The target surface covered here lies on an IS200/IS605 family transposase, where strands run beside helices and glutamates mingle with small nonpolar side chains. The binder is a 74-residue minibinder. All structures and binding effects below are computed, so however believable they seem, none has been measured.

Target sequence: MEVTHVKSTPGARYHINYHLVWCPKYRCPVLVGKIQERLQGLLGEIAERWGIEVVAQEVMPDHIHLFVSAPPKFSPAQLAQLFKGTTSRVLRQEFPTEIDRHIWKVGTLWAPSYDVGTAGHVSASVIKRYILECQKL

Starting binder: QVLETYPGPPDTPPPGDSEWVRLSDDEWLAVPKELLKPTASAYRMVRLKDGRRAVVRIRRDENGNPVAKRVSLN

The predicted pose of the binder on its target:
Amino acid sequence: MEVTHVKSTPGARYHINYHLVWCPKYRCPVLVGKIQERLQGLLGEIAERWGIEVVAQEVMPDHIHLFVSAPPKFSPAQLAQLFKGTTSRVLRQEFPTEIDRHIWKVGTLWAPSYDVGTAGHVSASVIKRYILECQKL
Amino acid sequence: QVLETYPGPPDTPPPGDSEWVRLSDDEWLAVPKELLKPTASAYRMVRLKDGRRAVVRIRRDENGNPVAKRVSLN
Repeated sequence: MEVTHVKSTPGARYHINYHLVWCPKYRCPVLVGKIQERLQGLLGEIAERWGIEVVAQEVMPDHIHLFVSAPPKFSPAQLAQLFKGTTSRVLRQEFPTEIDRHIWKVGTLWAPSYDVGTAGHVSASVIKRYILECQKL
Repeated sequence: QVLETYPGPPDTPPPGDSEWVRLSDDEWLAVPKELLKPTASAYRMVRLKDGRRAVVRIRRDENGNPVAKRVSLN
């Protein structure tokens, strides 16, 4: 597993790899169908807006794994807020009936907590192995 | 808005004002040139050869070639 930093050179950017995991309130399995597809697109849109790269994403019915490469100015808490805040607002606006049926509290889609880890090198096989180990626990 | 895949580089130019972009050996995309501009979002929903949908990151590399990589794992 690679370390979290790449040595900077003139004209090169410096990024940190994060693994974020979060779930809907009550772990309701609402992230399916059109909600899943919209969320998958939103994650890319948010990343693009803030200069963050999506390395990989996995949207399960009841949780999300997001692997990003981000500039060092972003803290883990800021990254979580950036992705969770916007996705909550947009998805509740576009799918109010589907979400309100399972999650009754106004202004809330996601459980308040999130998990975060750092990673130096992120590949599909490493990401899949990590996810499988987390799901077993 | 979902980009369709083609089984290989066709012998013909892509339809409309597009460029061919390889996702894999047998999954090629006809990407409208407006979507390859630096101001366009790099992330696109794509229909894979098996019919499933995936998110693909499409950008130009350091040589100006359009490259595509799948970023959604499911």

Each candidate mutates the current lead, the best binder so far. At first this is the starting design, which has no reliably modelled position on the target.

What does mutating isoleucine 58 to leucine do to the interaction with the target?

Prediction: Nothing notable, and the lead stays. The mutation exchanges one nonpolar isomer for another in the binder's fourth strand. Neither version docks convincingly, so there are no contacts to compare.

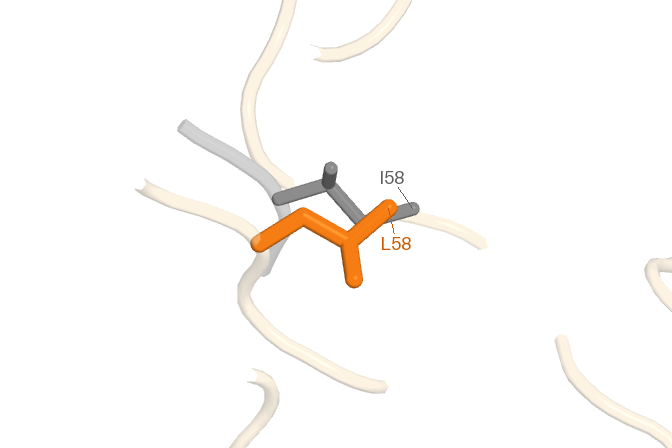
Isoleucine 58 to leucine, with the old side chain gray and the new one orange; target residues, blue in these close-ups, are too distant to appear. Only one of the repeated predictions is pictured each time, with dashes for its possible hydrogen bonds; only those that persist from model to model count as bonds in the text.

Is alanine 40 to lysine, together with lysine 49 to isoleucine, positive, negative or null for affinity?

Prediction: Positive, most likely, and this candidate becomes the current lead. The binder now has a credible docked position, yet neither new loop residue touches the target consistently. Their contacts do not explain the gain, and neither mutation can be credited alone.

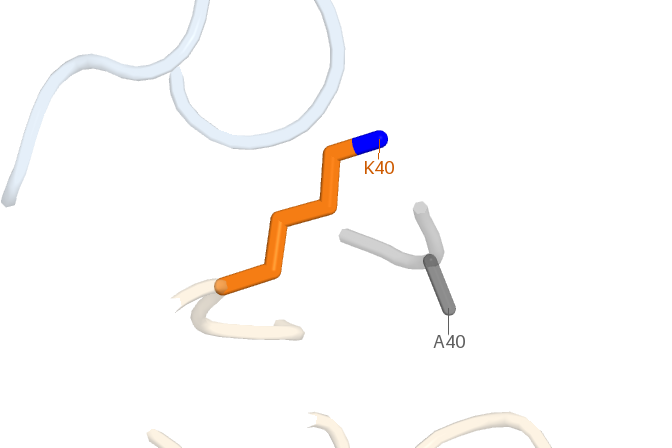
Alanine 40 to lysine, with the old binder laid onto the new pose and no target residue near enough to draw.

Which binds more strongly, the current lead or a candidate with valine 71 to tyrosine and leucine 73 to methionine?

Prediction: The lead, by far. In its terminal loop, Val71 rests on target Val54 and Val55, and Leu73 on target Ala56 and Glu58. Both form backbone hydrogen bonds with target Gln57. The candidate has no dependable docking, perhaps because a bulky ring or a more flexible chain disturbs this close fit.

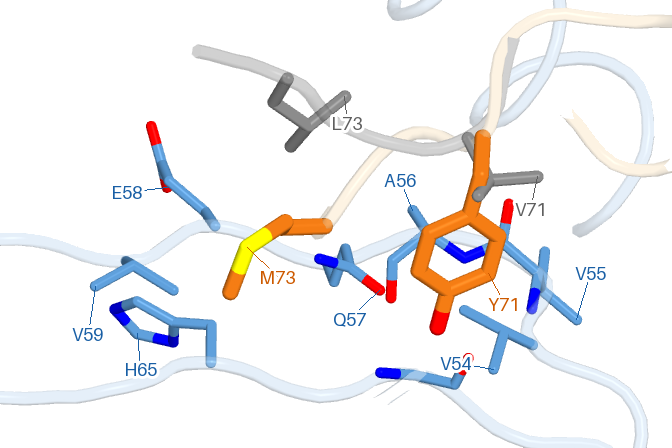
Valine 71 to tyrosine and leucine 73 to methionine, overlaid on the earlier pose beside target Val54 through Val59.

How do tyrosine 43 to lysine and arginine 53 to valine affect the interaction?

Prediction: They loosen it greatly, leaving the binder's placement uncertain, and the lead stays. Tyr43, in the binder's third strand, lies against target Gly44, Glu48 and Val54 and hydrogen-bonds to the Val54 backbone. Arg53, in its fourth strand, forms a salt bridge with target Glu37. The mutations remove a flat ring and that charge pair, and either loss could matter.

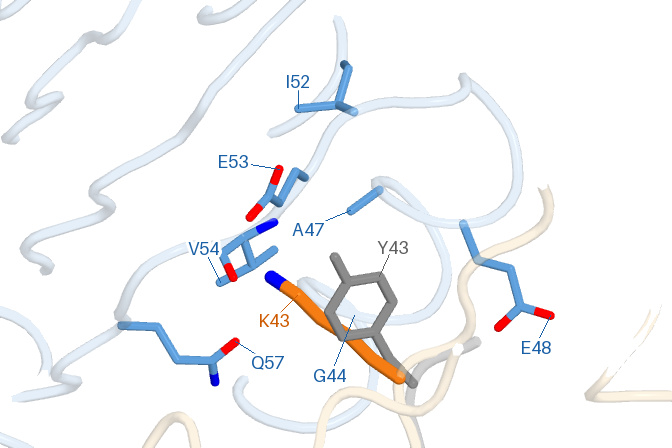
Tyrosine 43 to lysine, overlaid on the earlier pose near target Gly44, Ala47, Glu48 and Val54.

Would leucine 73 to valine with asparagine 74 to serine be positive, negative or null for affinity?

Prediction: Negative, most likely, so neither is kept. Binder Val73 retains the backbone bond to target Gln57 but trades target Ala56 for Ile131 and Leu132. Binder Ser74 preserves the hydrogen bonds to target Gln40 and the Val59 backbone, while losing the packing against Glu58. The shorter side chains may fill this site less well.

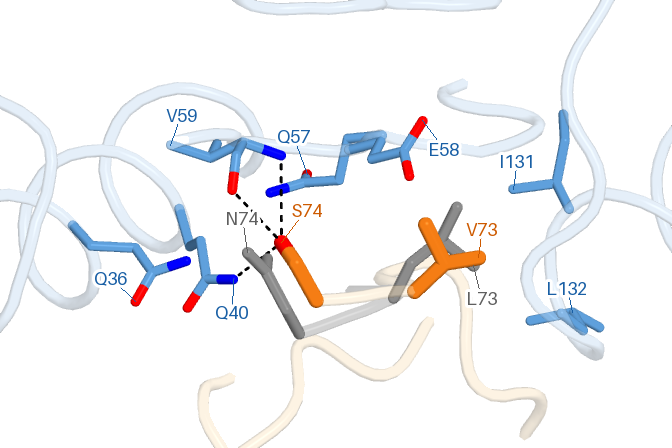
Leucine 73 to valine and asparagine 74 to serine, near target Gln40, Gln57, Glu58, Val59, Ile131 and Leu132.

How does serine 72 to threonine rank against the current lead?

Prediction: The lead binds much more strongly, and the candidate finds no convincing position. Binder Ser72 lies against target Gln57, between the residues that bond to its backbone. Threonine keeps the hydroxyl but adds a methyl branch, which may crowd the loop or alter its preferred shape.

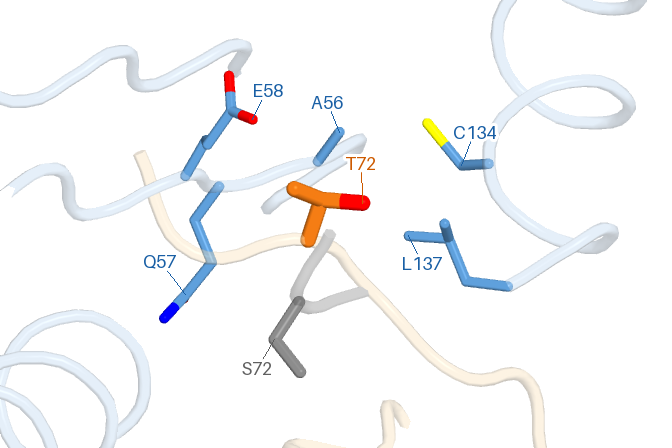
Serine 72 to threonine, overlaid on the earlier pose near target Ala56, Gln57 and Glu58.

What does serine 41 to isoleucine do to the interaction?

Prediction: It tightens the interaction, giving a new lead. Ser41, in a binder loop, only grazes target Glu48, and isoleucine grazes Glu48 and Glu53. The larger changes lie elsewhere: binder Lys40 gains a salt bridge with target Glu48, binder Arg59 gains one with target Glu53, and binder Tyr43 hydrogen-bonds to the backbone of target Ile52. The branched side chain may help by settling the loop and positioning other residues.

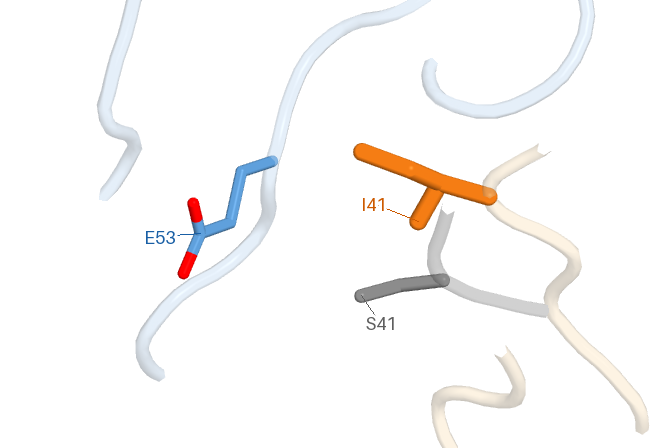
Serine 41 to isoleucine, beside target Glu53.

Is arginine 53 to lysine with serine 72 to alanine positive, negative or null for affinity?

Prediction: Strongly negative, most likely, and the lead is unchanged. Binder Lys53 keeps the salt bridge with target Glu37, and binder Ala72 packs against target Gln57, which serine only brushes in this lead. However, binder Val55 loses contact with Gln57, while binder Leu73 loses both target Ala56 and its backbone bond to Gln57. These conservative mutations seem to unseat other residues, though which is responsible is unclear.

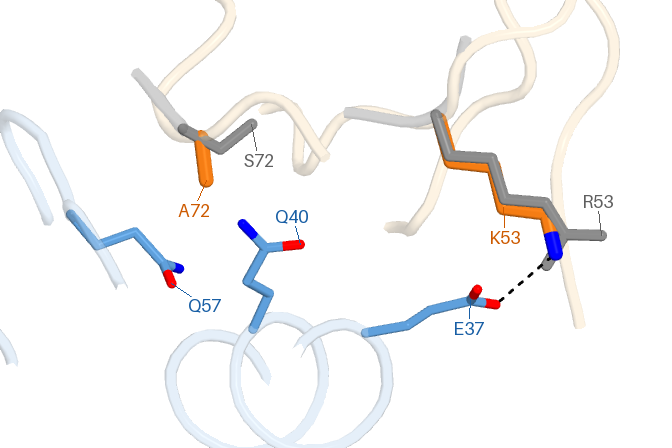
Arginine 53 to lysine and serine 72 to alanine, with target Glu37, Gln40 and Gln57.

Which binds more strongly, the current lead or a candidate with leucine 35 to methionine and alanine 42 to methionine?

Prediction: The lead, by a wide margin. Binder loop position 35 makes no lasting target contact either way, and position 42, in the third strand, skims target Glu48 as before. The salt bridge from binder Lys40 to Glu48 disappears, which may account for part of the loss.

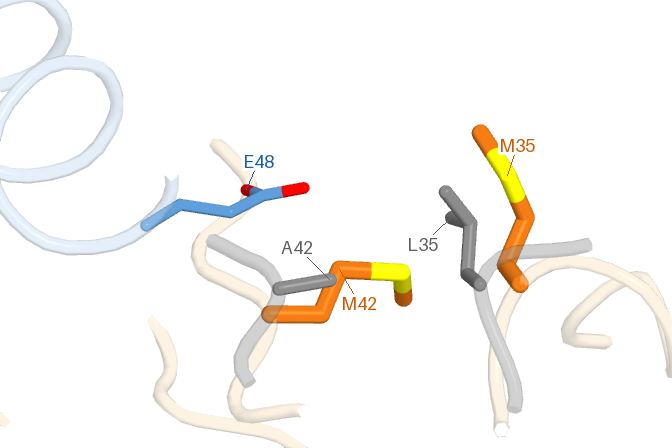
Leucine 35 to methionine and alanine 42 to methionine, with target Glu48.

What happens to the interaction on mutating tyrosine 43 to asparagine?

Prediction: It loosens sharply, with no reliable docking left, so tyrosine stays. The binder's ring covers target Gly44, Ala47, Glu48 and Val54, and the residue hydrogen-bonds to the backbones of target Ile52 and Val54. Glycine and alanine leave room for a broad ring to lie close to the helix. Asparagine can form hydrogen bonds but probably lacks the reach and surface.

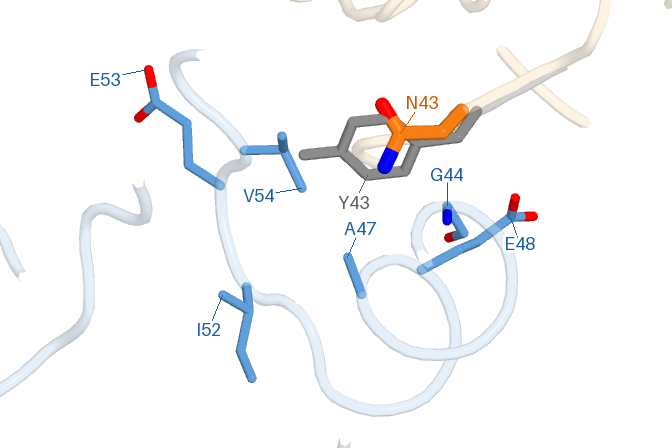
Tyrosine 43 to asparagine, overlaid on the earlier pose near target Gly44, Ala47, Glu48, Ile52 and Val54.

Is alanine 42 to asparagine with asparagine 74 to leucine positive, negative or null for affinity?

Prediction: Very negative, most likely; the docking becomes uncertain and the lead stands. Binder Ala42 has only a glancing contact with target Glu48, whereas binder Asn74 hydrogen-bonds to target Gln40 and the Val59 backbone. Leucine's side chain cannot form such bonds, a plausible cause, although position 42 may contribute.

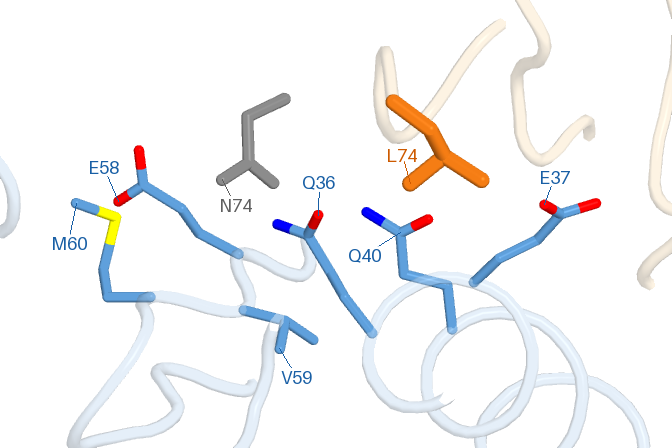
Asparagine 74 to leucine, overlaid on the earlier pose near target Gln40, Glu58 and Val59.

How does tyrosine 43 to tryptophan with arginine 53 to tyrosine rank against the current lead?

Prediction: The lead binds far more strongly, and the candidate cannot be placed with confidence. Tryptophan is aromatic but larger, and lacks the hydroxyl that probably links binder Tyr43 to the target backbone. Tyrosine at binder position 53 has no charge to pair with target Glu37. Either could be the problem.

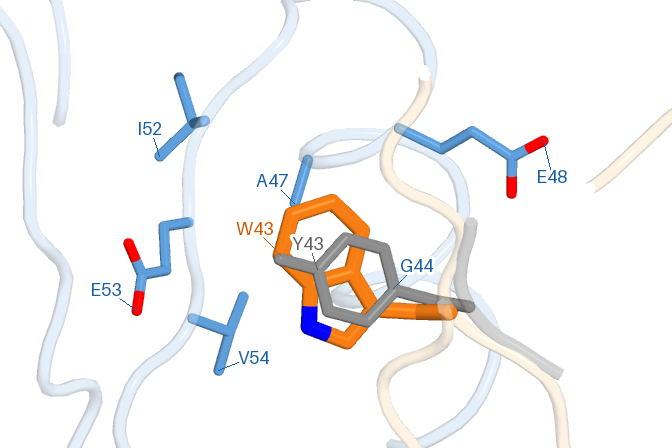
Tyrosine 43 to tryptophan, overlaid on the earlier pose near target Gly44, Ala47, Ile52 and Val54.

What do isoleucine 41 to leucine and arginine 44 to methionine do to the interaction?

Prediction: They loosen it severely, no clear docking survives, and both are dropped. Arg44, in the binder's third strand, forms a salt bridge with target Glu48 that uncharged methionine cannot make. Binder Ile41 scarcely meets the target, but leucine branches farther from the backbone and might also change the loop.

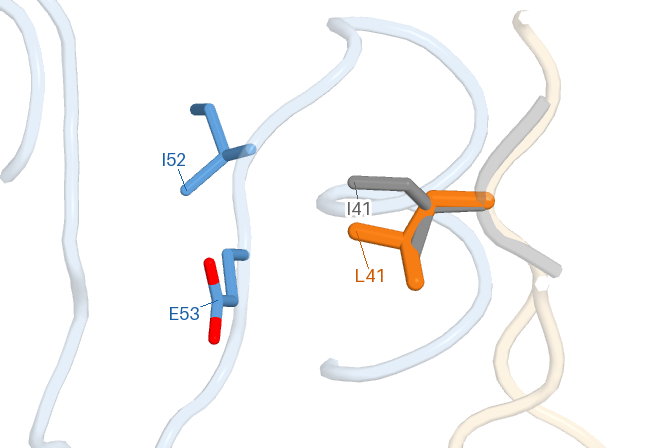
Isoleucine 41 to leucine, overlaid on the earlier pose near target Ile52 and Glu53.

Is leucine 73 to phenylalanine positive, negative or null for affinity?

Prediction: Null, most likely, so the lead keeps leucine. Binder Phe73 retains the contact with target Ala56 and the backbone bond to Gln57. It gives up target Glu58 but reaches Lys128, and its backbone hydrogen-bonds to Gln135. The gains and losses appear to balance.

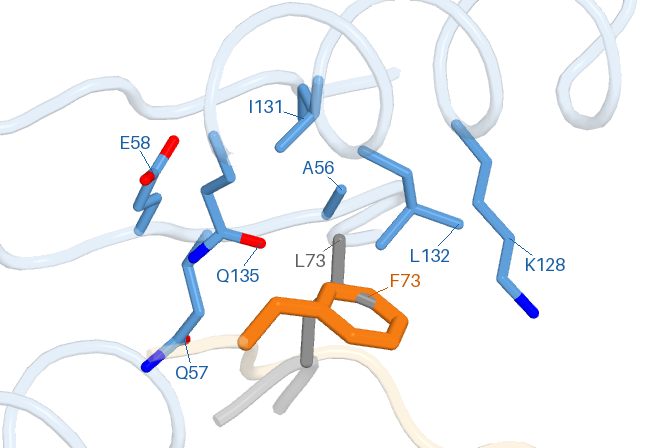
Leucine 73 to phenylalanine, near target Ala56, Gln57, Glu58, Lys128 and Gln135.

Which binds more strongly, the current lead or a candidate with alanine 42 to lysine and leucine 73 to tyrosine?

Prediction: The lead, by a long way. Binder Lys42 gains a salt bridge with target Glu48, but binder Lys40 loses its own, suggesting that the lysines compete. Binder Tyr73 keeps target Ala56 and the Gln57 backbone bond but leaves Glu58, and binder Val55 parts from Gln57. A new charge pair need not be a net gain.

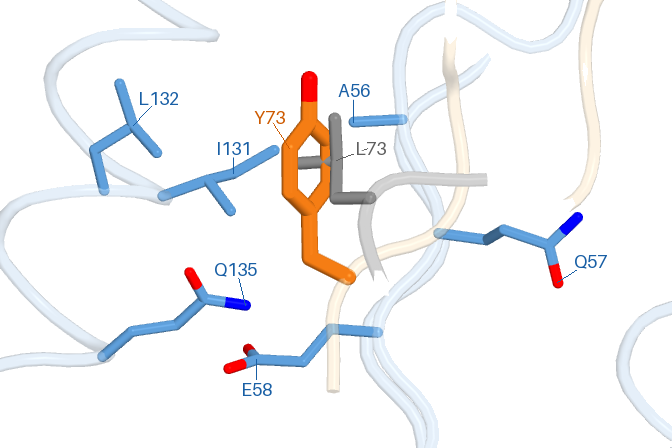
Leucine 73 to tyrosine, near target Ala56, Gln57, Glu58 and Ile131.

How do arginine 22 to glutamine and threonine 39 to serine affect the interaction?

Prediction: They tighten it greatly, and this candidate becomes the current lead. Position 22 lies in the binder's first strand and position 39 in a loop, and neither holds a target contact before or after. An effect on the binder's own shape is possible, but the contacts offer no explanation.

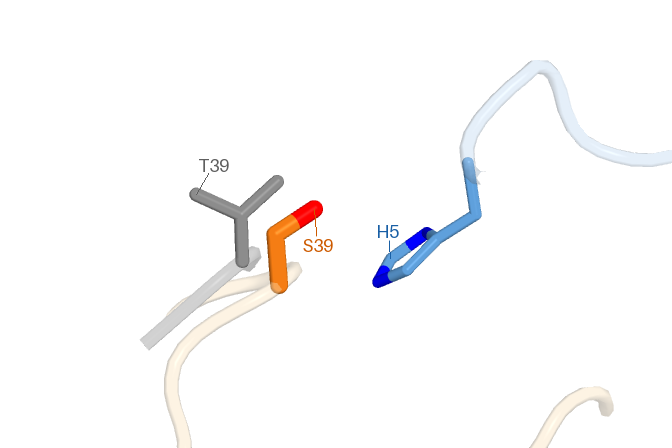
Threonine 39 to serine, with target His5.

Is tyrosine 43 to leucine with asparagine 74 to valine positive, negative or null for affinity?

Prediction: Strongly negative, most likely, with no trustworthy docking, so the lead stays. Neither nonpolar side chain can replace the hydrogen bonds from binder Tyr43 to the target's Ile52 and Val54 backbones, or from binder Asn74 to target Gln40 and Val59. Nonpolar packing alone is probably insufficient.

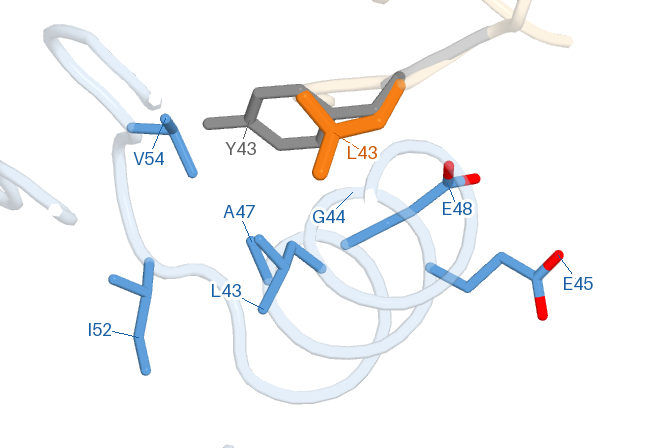
Tyrosine 43 to leucine, overlaid on the earlier pose near target Gly44, Ala47, Glu48, Ile52 and Val54.

The best design overall carries arginine 22 to glutamine, threonine 39 to serine, alanine 40 to lysine, serine 41 to isoleucine and lysine 49 to isoleucine. It has a confidently modelled interface and is predicted to bind far better than the start.

Final binder: QVLETYPGPPDTPPPGDSEWVQLSDDEWLAVPKELLKPSKIAYRMVRLIDGRRAVVRIRRDENGNPVAKRVSLN

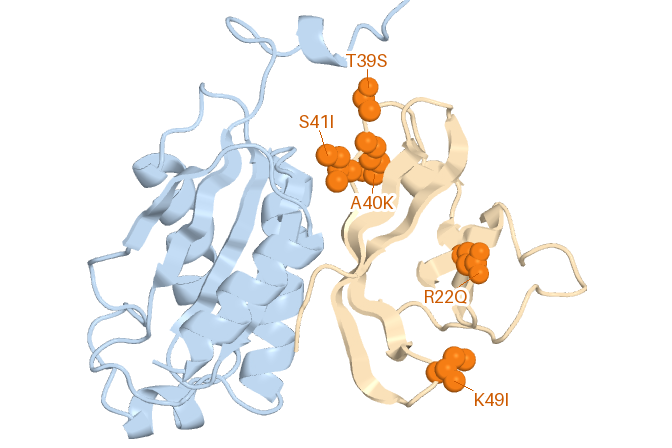
The final complex, with the target pale blue, the binder pale orange and side chains that differ from the start as orange spheres.

The predictions favor a tyrosine at binder position 43, lying over target Gly44 and Ala47 and bonding to the neighboring target backbone. They favor positive side chains facing the target's glutamates: Lys40 and Arg44 toward Glu48, Arg53 toward Glu37, and Arg57 and Arg59 toward Glu53. Binder Met45 adds packing against target Glu37, and binder Val55 against target Gln40 and Gln57. The binder's tail does best with compact Val71 and Ser72, a sizeable nonpolar leucine or phenylalanine at 73 and polar Asn74, with its backbone bonded to target Gln57. Just outside the main contacts, Ile41 is preferred to serine.

The predictions argue against replacing binder Tyr43 or adding a branch at position 72. Candidates that enlarge Ala42, remove the charge at 44 or 53, or make position 74 nonpolar also fare badly, though each carries a second mutation that may share the blame.